# Interface mutations in a nanobody against a Rhizobium/Agrobacterium transmembrane protein

The target was a transmembrane protein from the Rhizobium/Agrobacterium group, or possibly one domain of it.

Target sequence: MLSPRNHSRQTDTPMDPSIAPASRAAAVTPNDTAIVGARALYIGTAGDVAIAPRRDMDPVIFKSVPAGTILPVHAAIVALTGTTASNIIALF

Starting nanobody, numbered sequentially along the chain: EVQLVESGGGLVQPGRSLTLSCAASGFTLDNANGGWYRQAPGKQRELVAAIYTRSPYYADSVKGRFTISRDNAKNSIYLQMNSLRPEDTALYYCAAADSSRAKTYWGQGTQVTVSS

Folding the sequences together gives this model.
């Protein structure tokens, strides 16, 4: 942990997610196995969203999420099975 | 070439049971996630039950009454429906995900009608 890489790591240290805006965003195609790794999700079209917060967890289904909602939940996977919402954007 | 074929629907009296079957051909259900959906006239299709790796999901309206299961030897997913109610009347669809194609396959549906 005390490596000579401290300088480069200091410049890459993420801000506290509770107060930092997302620095990158990408469209999500729900998939039962692909890793997204998002800090939060934007839900563009209302529906259910099946989220596995970690790869070793089964998805939890967020029912009837309104359009325009930001879900402040870490999403390792946005599952295809159980997701009916669309226009989902991963925030990082 | 991929097919999902549902069977087991029908007309039943309230309080009775039905077992729906969904047989897959053209791919192996093995570890794929799958589910049962239903659509009543004039309503949106809703997820009734899903089978994942560890624990199944059930919609609140069917918890304790319905059980989803998988039989890998028969390449099939089942829905055991107990204590049926008139509001369970719908066209029931089996769906299974193929993660290698990021695609959900749907069956043609089997009608369940719960009426006196």
């Amino acid at each position: 942990m005390l490596s000579p890489r401290n300088h480069s790591r200091q410049t890459d240290t993420p801000m506290d997610p509770s107060i930092a805006p997302a620095s990158r965003a990408a469209a999500v195609t729900p998939n039962d196995t692909a890793i997204v790794g998002a800090r939060a999700l934007y839900i563009g079209t209302a529906g259910d969203v099946a989220i596995a917060p970690r790869r070793d967890m089964d998805p939890v289904i967020f029912k009837s999420v309104p359009a325009g909602t930001i879900l402040p939940v870490h999403a390792a996977i946005v599952a295809l099975t159980g997701t009916t919402a669309s226009n989902i954007i991963a925030l990082f | 070439e991929v097919q999902l074929v549902e069977s087991g629907g029908g007309l039943v009296q309230p309080g009775r049971s039905l077992t729906l079957s969904c047989a897959a051909s053209g791919f192996t259900l093995d570890n794929a996630n799958g589910g049962w959906y239903r659509q009543a006239p004039g309503k949106q299709r809703e997820l009734v039950a899903a089978i994942y790796t560890r624990s199944p999901y059930y919609a609140d309206s069917v918890k304790g009454r319905f059980t989803i299961s998988r039989d890998n030897a028969k390449n099939s997913i089942y829905l055991q429906m107990n204590s049926l109610r008139p509001e369970d009347t719908a066209l029931y669809y089996c769906a299974a995900a193929d993660s290698s194609r990021a695609k959900t396959y749907w069956g043609q549906g089997t009608q369940v009608t719960v009426s006196s």

All structures and outcomes were computed predictions rather than experimental measurements.

## CDR1 and CDR2 opposite target Asp32 and Asp58

The first round combined Asn33Arg and Tyr57Ser in the nanobody. Asn33, in CDR1, had hydrogen-bonded to target Asp32 and rested against Thr81, while Tyr57, in CDR2, had lain against target Ile61. Relative to the starting design, the pair was predicted to be highly detrimental to binding. The variant could not be placed reliably on the target, so its contacts offered no explanation. Both mutations were discarded, and the starting design remained the current lead.

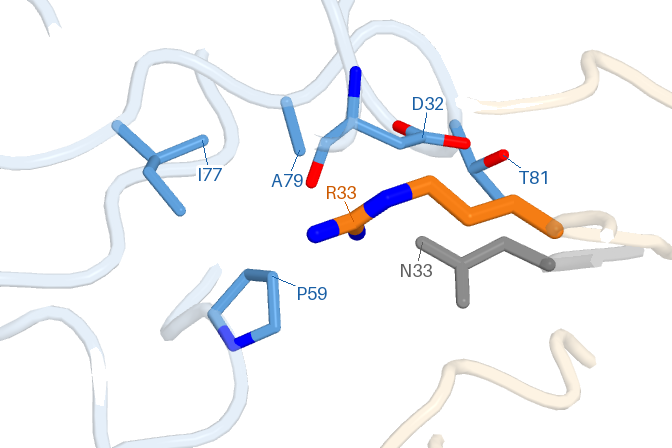
Asn33Arg overlaid on the earlier pose, with the old side chain in gray, the new one in orange, and target residues including Asp32 and Thr81 in blue. Throughout, dashed lines are the polar contacts of just the one model drawn; the text follows the consensus of the predictions, so the two can differ.

The second round introduced Asn33Ser, Tyr52Thr, Tyr57His and Ser99Thr. Besides revisiting the first two sites, it replaced Ser99, which had touched target Thr33, and Tyr52, which had covered target Asp58, Pro59 and Thr81 and hydrogen-bonded to the Thr81 backbone. The computed verdict was severe impairment. No dependable pose emerged, although threonine was probably too short to stand in for Tyr52.

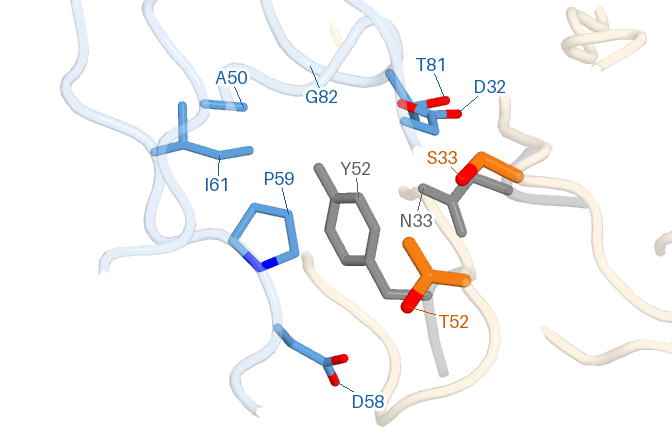
Tyr52Thr and Asn33Ser on the earlier pose, with target Asp32, Asp58, Pro59 and Thr81.

In the third round, Tyr52Phe removed the hydroxyl from the ring beside target Thr81, and Lys103Pro replaced a CDR3 residue that had grazed target Leu80. The predicted effect was weaker binding, with an uncertain pose. Loss of the hydrogen bond to the target backbone was a plausible cause, but this round could not separate it from the proline.

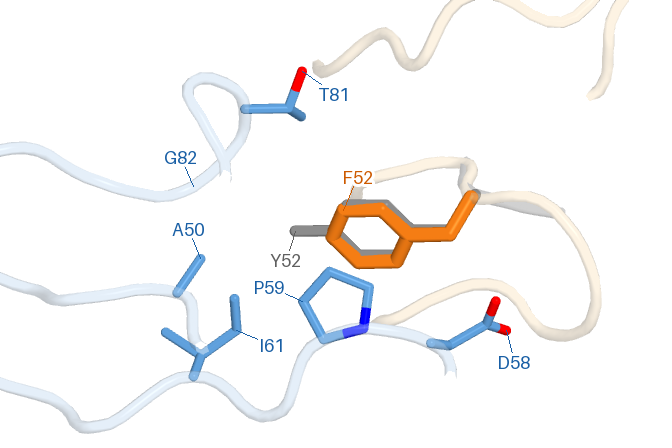
Tyr52Phe beside target Asp58, Pro59 and Thr81.

The fourth round joined Asn33Thr and Tyr52Val, at the contacts with target Asp32 and Pro59, to Lys103Met and Thr104Met, where both original residues had skimmed target Leu80. The set was expected to be strongly detrimental relative to the current lead. No clear binding mode was found. Valine lacks both the ring and the hydroxyl of tyrosine, but any of the four mutations may have contributed.

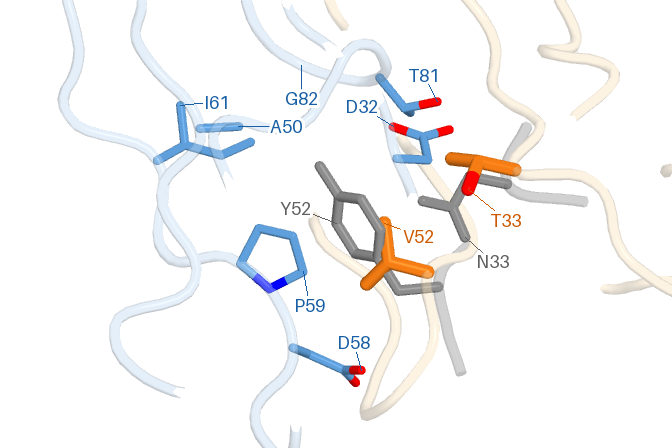
Tyr52Val and Asn33Thr on the earlier pose, with target Asp32, Pro59 and Thr81.

The fifth round tested Asn33Tyr alone, replacing the amide bonded to target Asp32 with a large aromatic group. The modelled verdict was impairment, and the complex was poorly defined. In this background, the larger residue may have cost a hydrogen bond that no neighbour replaced.

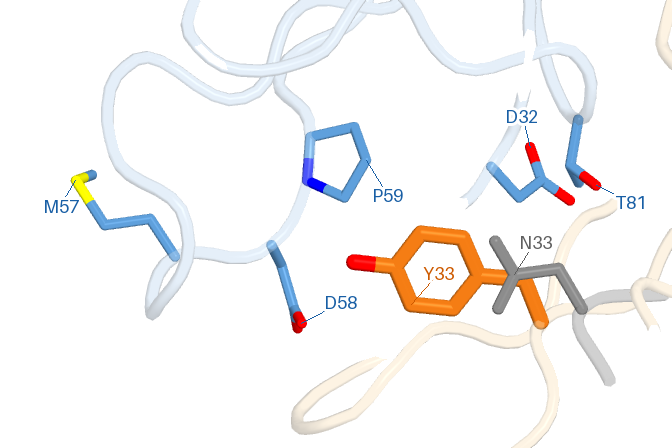
Asn33Tyr among target Asp32, Pro59 and Thr81.

The sixth round paired Tyr57Ile, at the contact with target Ile61, with Lys103Glu, at the edge of target Leu80. Binding was predicted to weaken, and the starting design was again retained. With no trustworthy pose, the cause remained open: isoleucine may have fitted less well than a flat ring, or added negative charge may have suited the aspartate-rich site poorly.

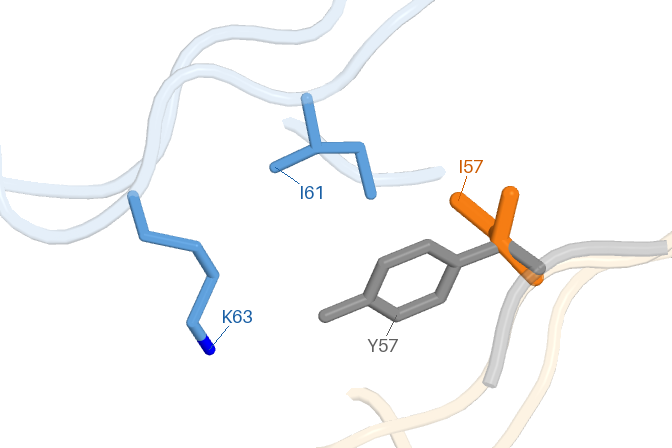
Tyr57Ile with target Ile61 and Lys63.

## Around the target segment from Asp56 to Ile61

The seventh round comprised Gly34Ser, Tyr52Arg, Arg54Tyr and Tyr57Trp. Gly34 had lightly touched target Thr81, and the two tyrosines had met target Pro59 and Ile61. Arg54 had hydrogen-bonded to the backbone of target Asp56 and, through its own backbone, to Asp58. The combination was predicted to be very harmful to binding. It gave no credible pose, perhaps because so much of the CDR2 contact surface changed at once.

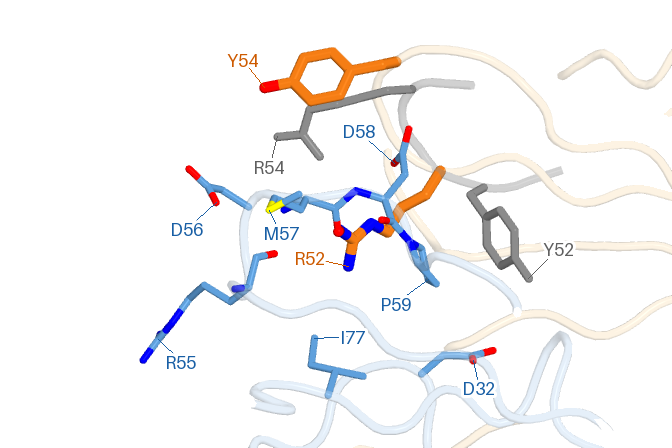
Tyr52Arg and Arg54Tyr near target Asp56, Met57, Asp58 and Pro59.

In the eighth round, Asn33Ser shortened the residue bonded to target Asp32, and Tyr52Trp enlarged the ring lying on target Pro59. The computed verdict was impaired binding. New contacts could not be assigned, but tryptophan, like phenylalanine, lacks the hydroxyl, which hinted that aromatic character alone was insufficient at binder position 52.

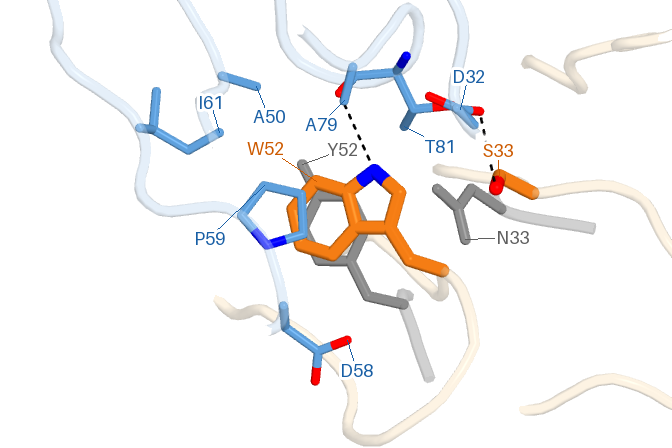
Tyr52Trp and Asn33Ser with target Asp32, Asp58, Pro59 and Thr81.

The ninth round made Tyr52His and Arg54Asn, altering two residues that had both leaned on target Asp58. The expected effect was much weaker binding. The nanobody's placement was unresolved, though the shorter side chains might have failed to reach the target backbone at Thr81 and Asp56.

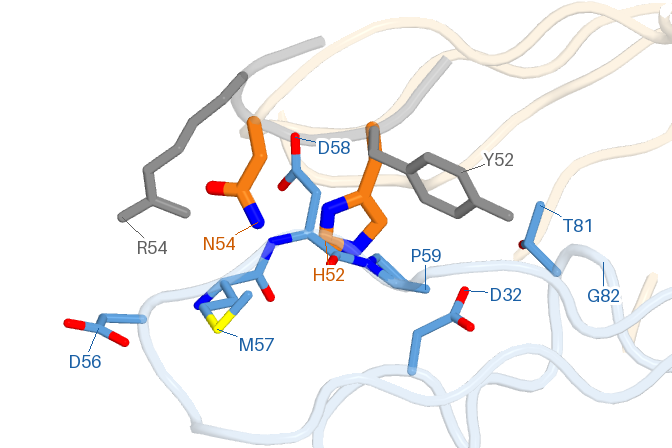
Tyr52His and Arg54Asn on the earlier pose, with target Asp56, Asp58 and Thr81.

The tenth round, Asn33Val with Tyr57Phe, removed polar groups from the residues that had contacted target Asp32 and Ile61. Relative to the current lead, it was predicted to be greatly detrimental, and it yielded no reliable complex. A valine side chain cannot hydrogen-bond to aspartate, which offered one explanation, but the lost tyrosine hydroxyl could also have mattered.

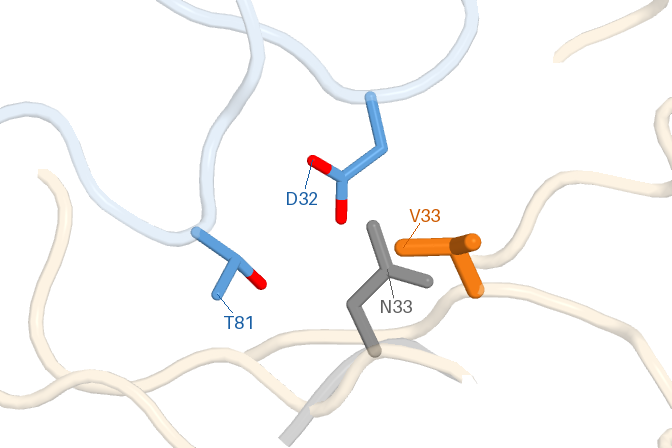
Asn33Val beside target Asp32 and Thr81.

The eleventh round isolated Tyr52His, at the residue spanning target Asp58, Pro59 and Thr81. The modelled verdict was severe impairment, again without a settled pose. This mutation therefore sufficed for a large predicted loss, probably because the smaller ring could not supply both the packing and the hydrogen bond. No mutation had been carried forward to this point.

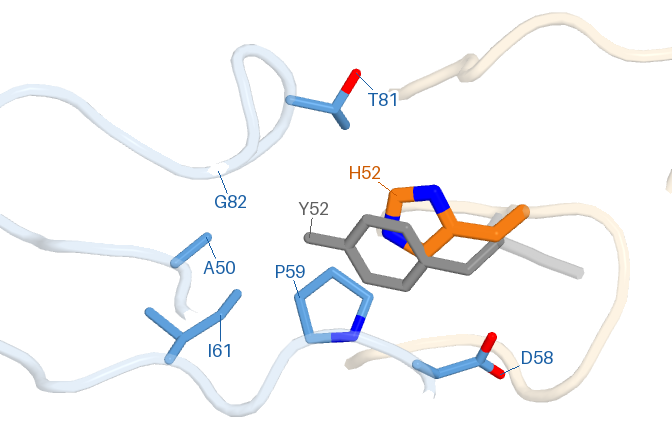
Tyr52His on the earlier pose, with target Asp58, Pro59 and Thr81.

## CDR3 at target Leu80, and the neighbouring loops

The twelfth round introduced Thr53Pro and Thr104Ala. The backbone of Thr53 had hydrogen-bonded to target Asp58, whereas Thr104 had only brushed target Leu80. Binding was predicted to strengthen, and the variant became the current lead. Pro53, which has no backbone amide hydrogen, kept only a marginal contact with Asp58. However, Ala104 settled against Leu80, and binder Tyr37 gained a hydrogen bond to the backbone of target Gly82. Closer seating of CDR3 or a stiffer CDR2 may have outweighed the lost bond, but neither mutation was tested alone.

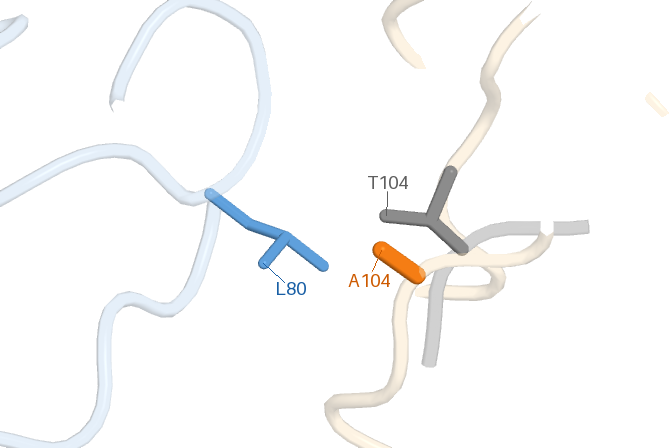
Thr104Ala with target Leu80.

The thirteenth round applied Lys103Pro by itself, at a residue still in glancing contact with target Leu80. It was predicted to be roughly neutral for binding and was not kept. Pro103 made no persistent contact, so the lysine appeared to contribute little. This pointed to Tyr52Phe as the likelier cause of the third round's result, although the backgrounds differed.

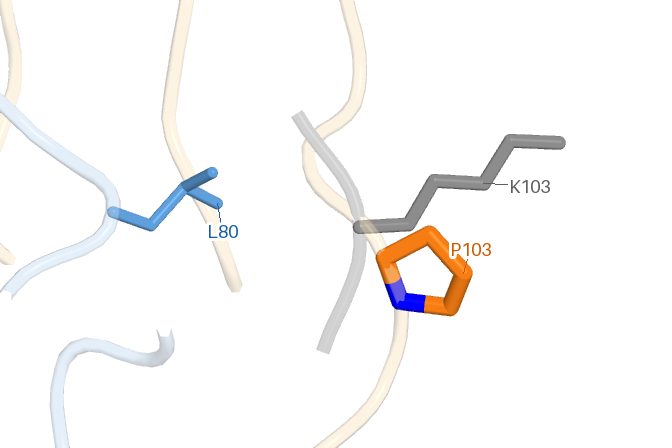
Lys103Pro with target Leu80.

The fourteenth round combined Asn33Glu and Arg54Asn. In the current lead, Asn33 rested on target Asp32 and Thr81, and Arg54 bonded to target Asp56 and Asp58. The computed verdict was a large impairment, and the pair was dropped. No pose was secure, but adding a negative charge and removing a positive one near three aspartates was probably unfavourable.

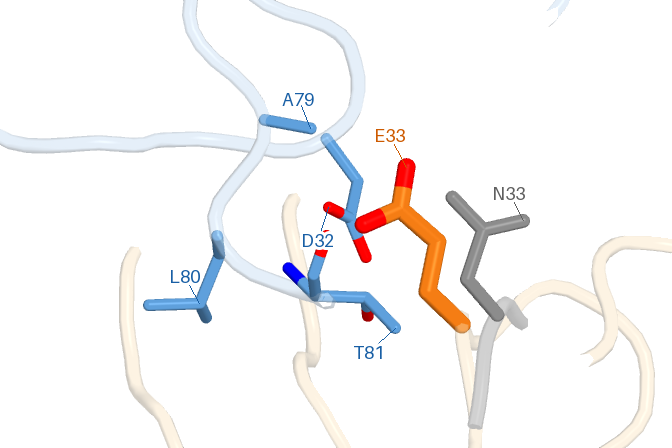
Asn33Glu on the earlier pose, with target Asp32, Ala79 and Thr81.

In the fifteenth round, Ala104Arg replaced the small side chain lying against target Leu80. The predicted effect was much stronger binding, and the mutation entered the current lead. Arg104 preserved the Leu80 packing and hydrogen-bonded to the backbone of target Leu80 and Thr83. Elsewhere, binder Arg54 came against target Met57, and the backbone of binder Ser99 bonded to target Asn31. Arginine probably suited this site because its aliphatic stem could lie along the leucine while its guanidinium group reached backbone carbonyls.

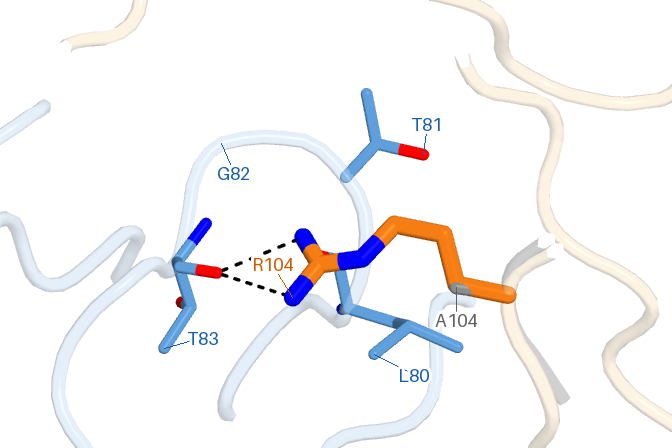
Ala104Arg with target Leu80, Thr81, Gly82 and Thr83.

## The surface around target Asp32 and Pro59

The sixteenth round brought together Asn33Tyr, Pro56Thr, Ala97Ser and Ala102Gly. Asn33 had been hydrogen-bonded to target Asp32, and Ala97 had rested on target Leu80. Pro56 had made no lasting contact, while Ala102 had skirted target Thr29, Pro30, Asn31 and Leu80. Relative to the current lead, the set was predicted to be beneficial, and all four mutations were carried forward.

The nanobody shifted on the target. Tyr33 lay against target Asp32, Pro59 and Ala79, and Ser97 hydrogen-bonded to Asp32. Thr56 found no regular partner, and Gly102 only grazed target Asn31 and Thr33. Binder Ser55, Tyr57 and Arg104 gained hydrogen bonds to target Asp58, Lys63 and Thr81, respectively, while binder Tyr37 lost its contacts with target Gly82 and Thr84.

Asn33Tyr alone had been unfavourable in the fifth round, so its effect appeared to depend on context. Ser97 may have taken over the bond to Asp32 and freed the tyrosine to provide packing, although no variant isolated this pairing.

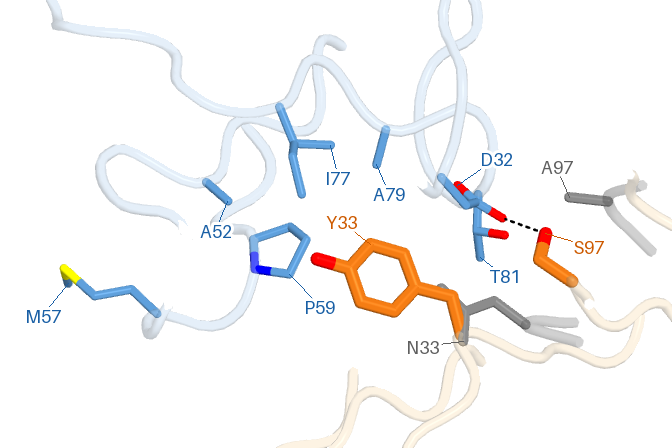
Asn33Tyr and Ala97Ser with target Asp32, Pro59, Ala79 and Thr81.

The seventeenth round made Tyr33Arg and Tyr57Ile. Tyr33 had covered target Asp32, Pro59 and Ala79, and Tyr57 had engaged target Ile61 and Lys63. The modelled verdict was severe impairment, leaving the current lead unchanged. No convincing pose was obtained, but the loss of two rings and the bond to Lys63 plausibly exceeded any attraction between arginine and Asp32.

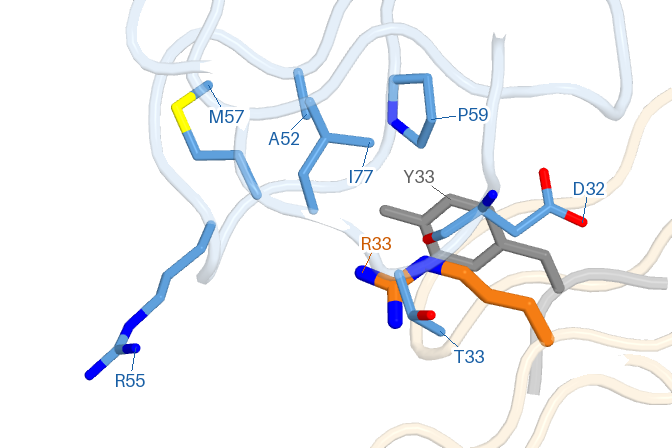
Tyr33Arg near target Asp32, Met57 and Pro59.

The eighteenth round introduced Tyr52Ile, Arg54Lys, Tyr57Val and Ser99Tyr. The two original tyrosines had hydrogen-bonded to target Thr81 and Lys63, Arg54 had formed a salt bridge with target Asp58, and Ser99 had scarcely reached target Thr33. Binding was expected to become far weaker, and the mutations were rejected. The geometry was indeterminate, though isoleucine and valine presumably could not reproduce the tyrosines' polar contacts.

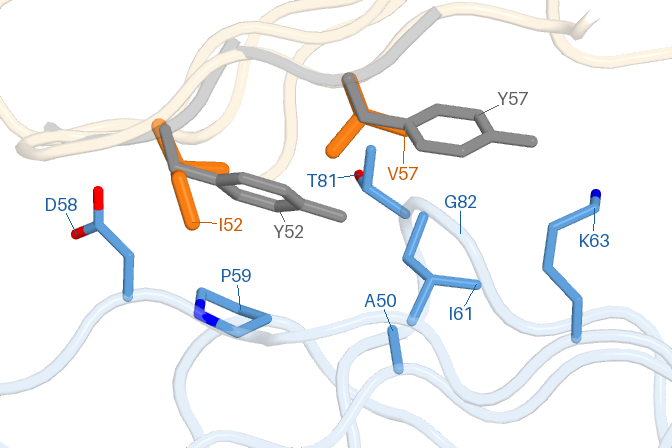
Tyr52Ile and Tyr57Val on the earlier pose, with target Pro59, Ile61, Lys63 and Thr81.

## The interface as a whole

The best design was that of the sixteenth round, which was predicted to bind far better than the starting nanobody and had a confidently modelled interface. It differed from the start by Asn33Tyr, Thr53Pro, Pro56Thr, Ala97Ser, Ala102Gly and Thr104Arg.

Final sequence: EVQLVESGGGLVQPGRSLTLSCAASGFTLDNAYGGWYRQAPGKQRELVAAIYPRSTYYADSVKGRFTISRDNAKNSIYLQMNSLRPEDTALYYCAASDSSRGKRYWGQGTQVTVSS

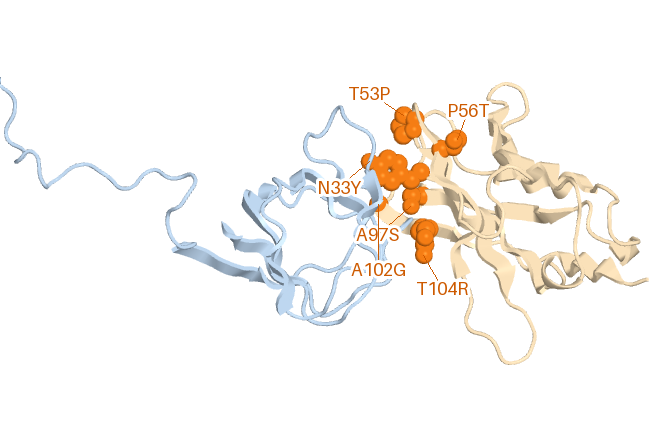
The final complex, with the target in pale blue, the binder in pale orange and the side chains that differ from the start as orange spheres.

The predictions favoured side chains that combined packing with hydrogen bonding. In CDR2, these were Tyr52 against target Asp58, Pro59 and Thr81, Arg54 and Ser55 around target Asp58, and Tyr57 at target Ile61 and Lys63. In CDR3, the clearest single gain came from Arg104, a long hydrogen-bond donor beside target Leu80. Target Asp32 was served by a small, neutral donor, either binder Asn33 or, in the best design, Ser97 accompanied by Tyr33.

The predictions disfavoured every variant that replaced binder Tyr52, Arg54 or Tyr57, although only Tyr52 was mutated alone. They also disfavoured both variants that added an acidic residue, and every change at binder position 33 except tyrosine in the combination that included Ser97.